Our target is an RES domain-containing protein from Actinomycetes: MTSPVAEAPQLVVVDAAEEVWRVGFKPEPWAWSGWEWAGADGRFHGRWDDRQGNFRTIYAGSTLLACLLEVLAGFRPDPTLVLELDDIVEDDEDAAMHPTAGAGEISYSWLEPRSAASATLTGRFCAVTAAESIAALRPQFVALAHLLTLHDFDAAALKDGRPRALTQSVATYLHATTELDGVTFASRHGDDLALWAVFERAEDPAISRTLDAIEHHPLSPEHPDLQEALRILGLSWSTI

We start from this 68-residue minibinder: RSYLKKIMKFIIRVIHQYGDVLDDLDDEFKKKAKKFQENGEEMTDEELEDLHEKLKEALPKFERSRYQ

Computed backbone of the complex, before any changes:
């Protein structure tokens, strides 16, 4: 009697039915970015964007705070940046005539074109950092991970801020070979923060069909979640 | 002269914030950005001004193309 071959690992799928948030651009944070904003290579460059430039991806967080941490993290103070800027000494007249924000400071002009929105997300998503999802994807992607100088195809590689080519390649593959609506994963800024990347499909209108019950929420400098994001990230408002 | 110091600070901030998408610049400006990172003090005023103008022009796309 021969034992049956064990079933191969399968992608872990989550059936979403929950509130999600986005910090995006006015007047509609949930709209797909216009193709005029694609890079010179004809594609978008987010972590889960298509390598071929054939579909768009919209990003969401489980809470407004999660979204704010994602969009603001790049402004965090960096000791190397502080030292480099301090080495360039301006005179007092130039500083007064051409003021600039310091390291770790956010301009109100960054905030002005942005707003928050909530929606109800419904769809089927790959829990891409789940153990069985990683096992299912690894045979396809481990060679690419090695080419990109990552140690392995694992949760660490999928959460890495660089290189983005690995996660983008996974997005291209999932879109082409499944009917899934996107991926979900824990934020690299906090394992308690759930994130979503929602793939555009050919039949989608100006907003993904997975999003309903959209509500717009003004995002002022005094907003409690924005203040909390600034505190967590060590950011302050520019005095200019 | 003091304006060139402002330009240098601008370039430093852009490279810090958007270093992962600078590869979208054409090869001429990728080389200028790399030269700035390695030997910025050897760049001519014209080279700094060219890089500055190119980065200002590209900045909205850098932001929007990678926006999450």
């Amino acid at each position: 009697m021969t034992s049956p071959v064990a079933e191969a690992p399968q992608l872990v799928v989550v059936d979403a039915a929950e509130e999600v948030w986005r910090v995006g651009f006015k007047p509609e944070p949930w709209a797909w970015s216009g193709w005029e904003w694609a890079g010179a290579d004809g594609r978008f460059h987010g972590r889960w964007d298509d390598r071929q430039g054939n579909f768009r991806t919209i990003y969401a967080g489980s809470t407004l705070l999660a979204c704010l941490l994602e969009v603001l993290a790049g402004f965090r103070p960096d000791p190397t940046l502080v030292l480099e800027l301090d080495d360039i000494v301006e005179d007092d007249e130039d500083a007064a005539m051409h003021p600039t924000a310091g390291a770790g400071e956010i301009s109100y002009s960054w905030l002005e074109p942005r707003s928050a929105a909530s929606a109800t997300l419904t769809g089927r998503f790959c829990a891409v950092t789940a153990a069985e999802s990683i096992a299912a994807l690894r045979p396809q992607f481990v060679a690419l991970a090695h080419l990109l100088t990552l140690h392995d195809f694992d949760a660490a590689a999928l959460k890495d801020g660089r290189p983005r080519a690995l996660t983008q390649s996974v997005a291209t593959y999932l879109h082409a070979t499944t009917e899934l609506d996107g991926v979900t994963f824990a934020s690299r800024h906090g394992d308690d923060l759930a994130l979503w990347a929602v793939f555009e499909r050919a039949e989608d209108p100006a907003i993904s069909r997975t999003l309903d019950a959209i509500e717009h929420h003004p995002l002022s400098p005094e907003h409690p979640d924005l203040q909390e994001a600034l505190r967590i990230l060590g950011l302050s408002w520019s005095t200019i | 002269r003091s304006y060139l110091k402002k330009i240098m600070k601008f370039i430093i901030r852009v490279i810090h914030q958007y270093g992962d998408v600078l590869d979208d610049l054409d090869d001429e400006f990728k080389k200028k950005a790399k030269k700035f990172q390695e030997n910025g003090e050897e760049m001519t005023d014209e080279e700094l001004e060219d890089l500055h103008e190119k980065l200002k022009e590209a900045l909205p796309k850098f932001e929007r193309s990678r926006y999450q």

The binder's first helix lies along the target's L81, L85 and I88, with acidic E90 and D94 near its beginning and basic R164 near its end. The binder's third helix and tail reach a second patch around the target's F25, W37 and Y59. Every structure and outcome you will meet is computed, and none is measured in a lab.

We begin with K5N/Q17E/E63N. Binder K5 rests on the target's I88 and E90 and hydrogen-bonds to its V89 backbone, Q17 grazes the target's G74 and F75, and E63 pairs with the target's R114. Carrying these mutations, the binder is predicted to bind far more weakly than the parent sequence. No reliable pose emerges, so we cannot apportion blame, though asparagine lacks both lysine's reach and its charge.

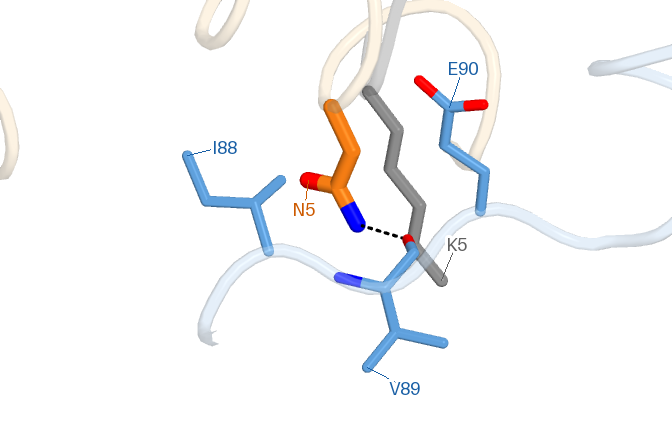
K5N beside target I88, V89 and E90, with the old side chain gray, the new one orange and the target's residues blue. Throughout, dashed lines are the polar contacts of just the one model drawn; only those that persist from model to model count as bonds in the text.

Next is I12L/D23E/Y67D. I12 sits against the target's E84, L85 and I88, D23 has no lasting partner, and Y67 lies on the target's R22, V23, F25 and V71. The prediction is a step back from the parent sequence. L12 keeps the same neighbors, while D67 moves to pair with the target's R47 and R164. Those salt bridges apparently fail to repay the lost aromatic packing.

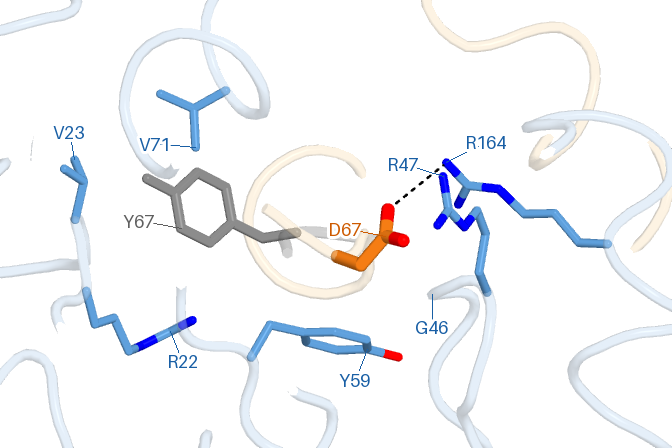
Y67D among target R22, V23, R47, Y59 and R164.

Now consider Y3H/E63M/Q68R. Y3 skims the target's D94, E63 pairs with its R114, and Q68 lies against its G46, R47 and Y59. Were the binder to take these on, we would expect a large loss of binding. H3 finds the target's H98, M63 has no stable contact, and R68 bonds to the target's S33 but sits close to its R22. Repulsion between the arginines may contribute.

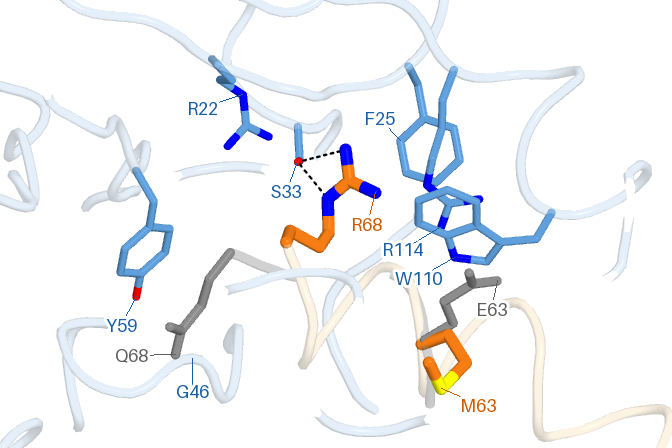
Q68R and E63M with target R22, S33, Y59 and R114.

S2N/K6Y/K9S alters the start of the first helix. S2 touches the target's D94, while K6 and K9 both pair with its E90 and hydrogen-bond to its backbone. In this mutant, predicted recognition is poorer. N2 still reaches D94 and Y6 lies on the target's H98 and T100, but S9 hardly touches anything. Stripping positive charge from beside an acidic loop is a likely cost.

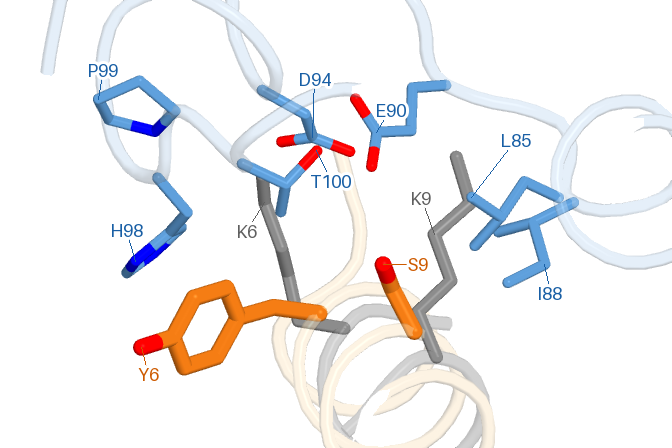
K6Y and K9S near target I88, E90, H98 and T100.

We turn to V21D/S65N/Q68W. V21 touches the target's H45, S65 bonds to that residue backbone to backbone, and Q68 still lies by the target's G46, R47 and Y59. With these mutations, modelled binding is greatly improved, and this becomes the parent sequence. W68 nestles among the target's Y59, A60, C67, E70, V71 and L195. N65 bonds to the target's W37 backbone and touches its F44, while D21 has no regular partner. Burying a large ring in a mostly nonpolar pocket is the likeliest explanation, though no mutant isolates it.

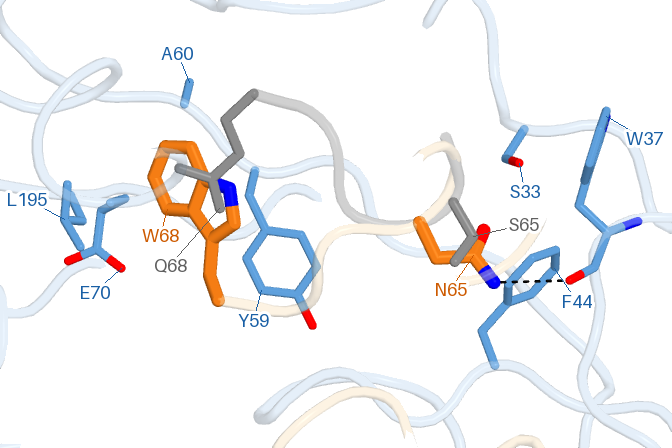
Q68W and S65N with target W37, F44, Y59, A60 and L195, the old binder laid onto the new pose.

On this new parent sequence comes Y3L/I12L/D20G. Y3 is now free of the target, I12 touches the target's E84 and L85, and D20 forms salt bridges with its R164 and R188. The computed result is a steep regression. L3 meets the target's H98 and L12 keeps its neighbors, but G20 holds nothing and the pose shifts. Glycine removes the charge and tends to loosen a helix, and either could matter.

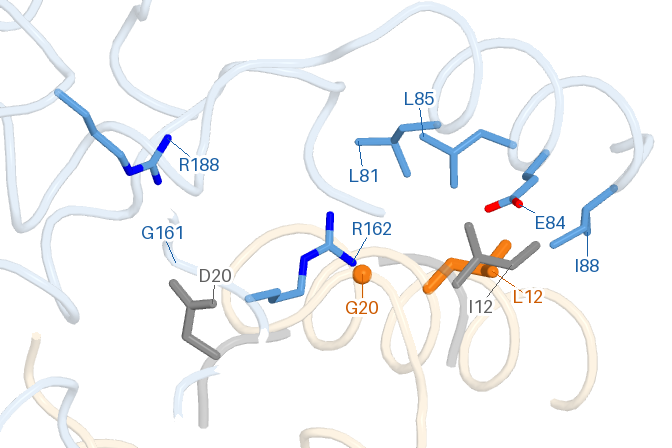
I12L and D20G with target E84, L85, R162 and R188.

In Q17K/D20K/R64P, the old Q17 rests on the target's F75, D20 pairs with its arginines, and R64 lies on its F25 and W37. Adopting these mutations would bring a large predicted loss of binding. There is no trustworthy pose to inspect. Plausibly, K20 is repelled by the arginines and proline disrupts the end of the third helix.

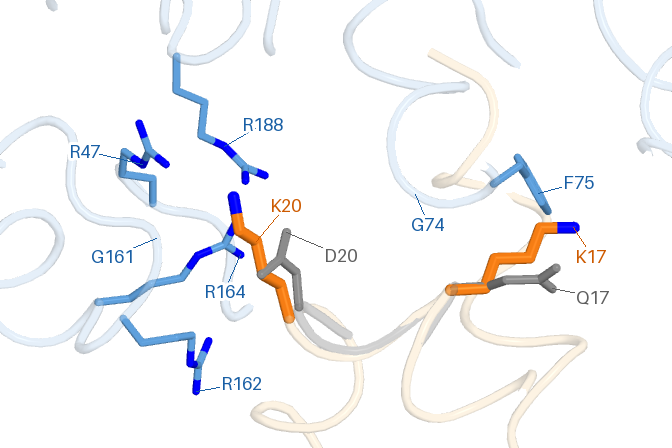
D20K and Q17K near target F75, R164 and R188, the mutant laid onto the parent sequence's pose.

Take K5I/R64I/Y67Q. K5 holds the target's V89 backbone and R64 its aromatic pair, while Y67 now lies along the target's F44, H45 and G46. Here, recognition is predicted to be much poorer. I5 still touches the target's I88 but cannot make lysine's hydrogen bond, and Q67 turns toward the target's R22, S33 and Y59. I64 keeps both aromatic neighbors, so the contacts reveal no cost there. The lost bond and lost ring are reasonable suspects.

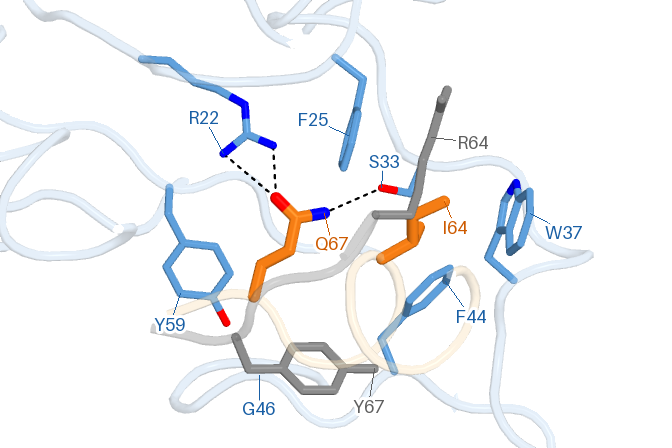
Y67Q and R64I with target R22, F25, S33, W37 and F44.

Then we have D20G/D23E/R66V. D20 pairs with the target's R164 and R188, D23 now pairs with its R162 and touches its H45, and R66 contacts its V71. Carrying these, the binder is impaired in predicted binding. G20 only brushes R164, E23 and V66 lose their partners, and the pose moves. Losing the acidic grip on the target's arginines probably explains this.

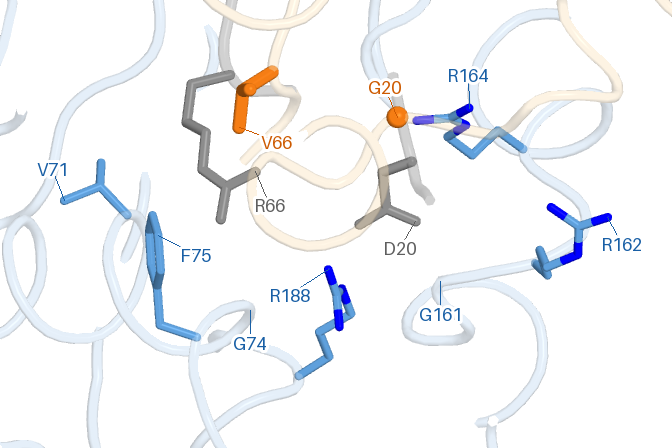
D20G and R66V with target V71, R162, R164 and R188.

Now try Y3L/R13L/R66V. Y3 has no settled contact, R13 bonds to the target's backbone at A101 and G102, and R66 both touches and bonds to its V71. The prediction is an improvement, and this mutant becomes the parent sequence. L13 settles on the target's L81 and L85, V66 stays against V71, and L3 remains free. Leucine meeting leucines is the natural explanation, although the mutations arrive together. Notice that Y3L and R66V each fared badly alongside D20G, which points further suspicion at the glycine.

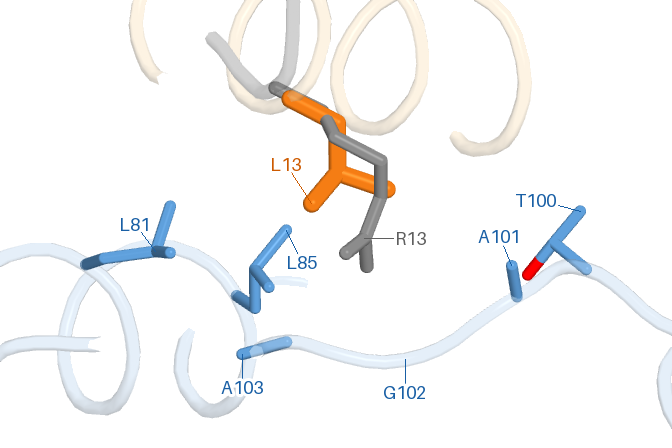
R13L with target L81, L85, A101 and G102.

Next comes F10H/I12L/K31E. F10 and K31 make no lasting contact, and I12 touches the target's E84 and L85. Were the binder to take these on, we would expect essentially no change in binding, so the parent sequence stays. H10 and E31 remain free, and L12 adds the target's L81. This similar side chain seems tolerated, making I12L an unlikely cause of the earlier losses.

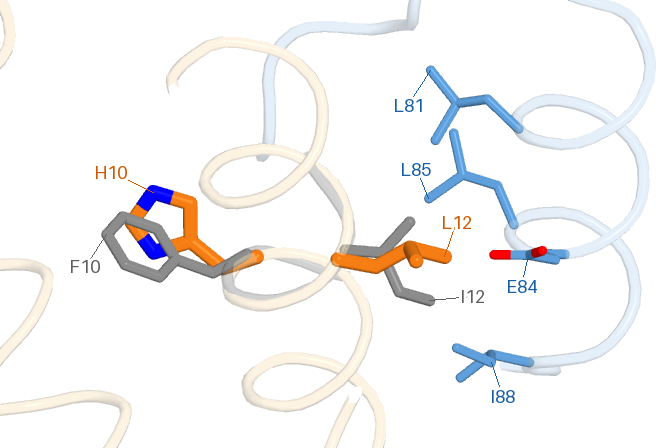
I12L and F10H with target L81, E84, L85 and I88.

In L13I/L25M/R64A, the old L13 spans the target's L81 and L85, L25 grazes its A40, and R64 covers its F25 and W37. Modelled recognition is far poorer in this mutant. I13 keeps only L85, A64 keeps only W37, and M25 has no persistent contact. Reduced packing at both patches is the probable reason.

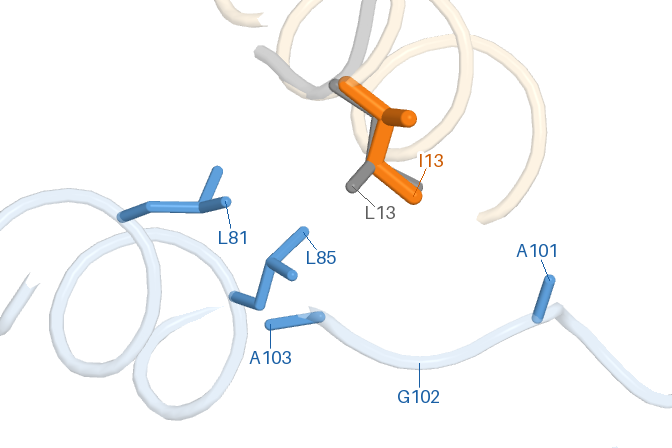
L13I with target L81, L85, A101 and G102.

Consider S2A/I12L/D20G. S2 hydrogen-bonds to the target's D94, I12 rests on its E84 and L85, and D20 pairs with its R164 and R188. With these mutations, predicted binding is severely impaired. A2 and L12 come away from the target, and G20 just brushes its R162. Every D20G mutant has shifted the pose, suggesting that the aspartate holds the helix in register.

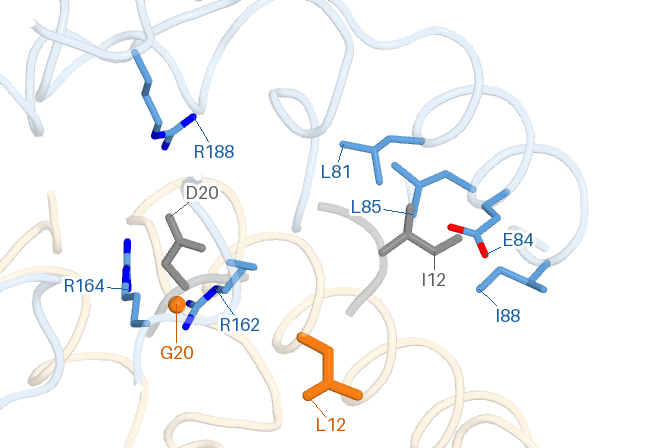
D20G and I12L with target L85, R162, R164 and R188.

We move to D24L/K54Q/Y67D. D24 contacts the target's G39, A40 and H45, K54 is free, and Y67 lies along the target's F44, H45 and G46. The computed outcome is a regression. L24 keeps the backbone bond to A40 but loses the hydrogen bond to H45, and Q54 stays free. D67 pairs with the target's R47, R164 and R188. Once again, added salt bridges seem a poor trade for the ring.

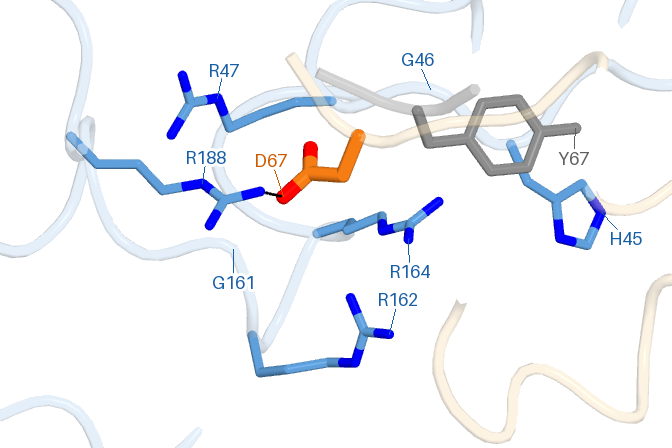
Y67D with target H45, G46, R47, R164 and R188.

Now take K5F/M8V/R64W. K5 holds the target's I88 and V89, M8 skims its I88, and R64 lies on its F25 and W37. These mutations would bring a large expected loss of binding. No dependable pose appears, so the cause is uncertain. Phenylalanine cannot replace lysine's hydrogen bond, and tryptophan may be too bulky where a flexible arginine fits.

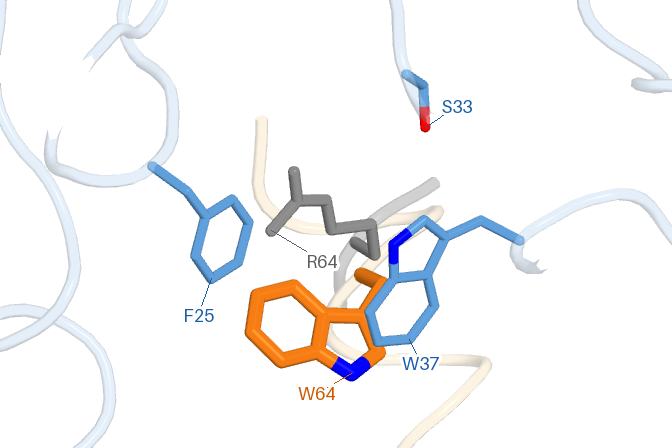
R64W with target F25, S33 and W37, the mutant laid onto the parent sequence's pose.

The best design therefore carries Y3L/R13L/V21D/S65N/R66V/Q68W. Its interface is confidently modelled, and it is predicted to bind far better than the start: RSLLKKIMKFIILVIHQYGDDLDDLDDEFKKKAKKFQENGEEMTDEELEDLHEKLKEALPKFERNVYW

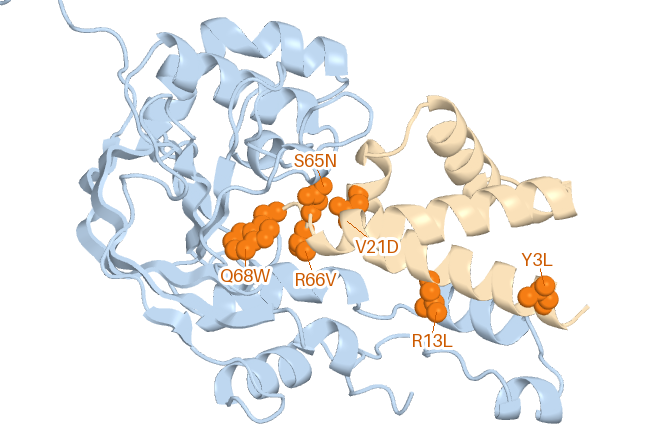
The whole final complex, target pale blue and binder pale orange, with side chains that differ from the start as orange spheres.

So what does this target want? Remembering that mutations always came in groups, the predictions favor lysines at binder positions 5, 6 and 9, facing the target's loop around E90. They favor leucine at 13 against the target's L81 and L85, with isoleucine or leucine at 12. Further along, they favor aspartate at 20 for the target's R164 and R188, supported by aspartates at 23 and 24.

At the other patch, they favor arginine at 64 across the target's F25 and W37, asparagine at 65, tyrosine at 67, and tryptophan at 68 in the pocket by the target's Y59 and L195. Binder positions 10 and 31 appear tolerant. The things to avoid are glycine or positive charge at 20, arginine at 68, replacing the binder's K5 or R64, and giving up the ring at 67 for a smaller polar side chain, even one that makes new salt bridges.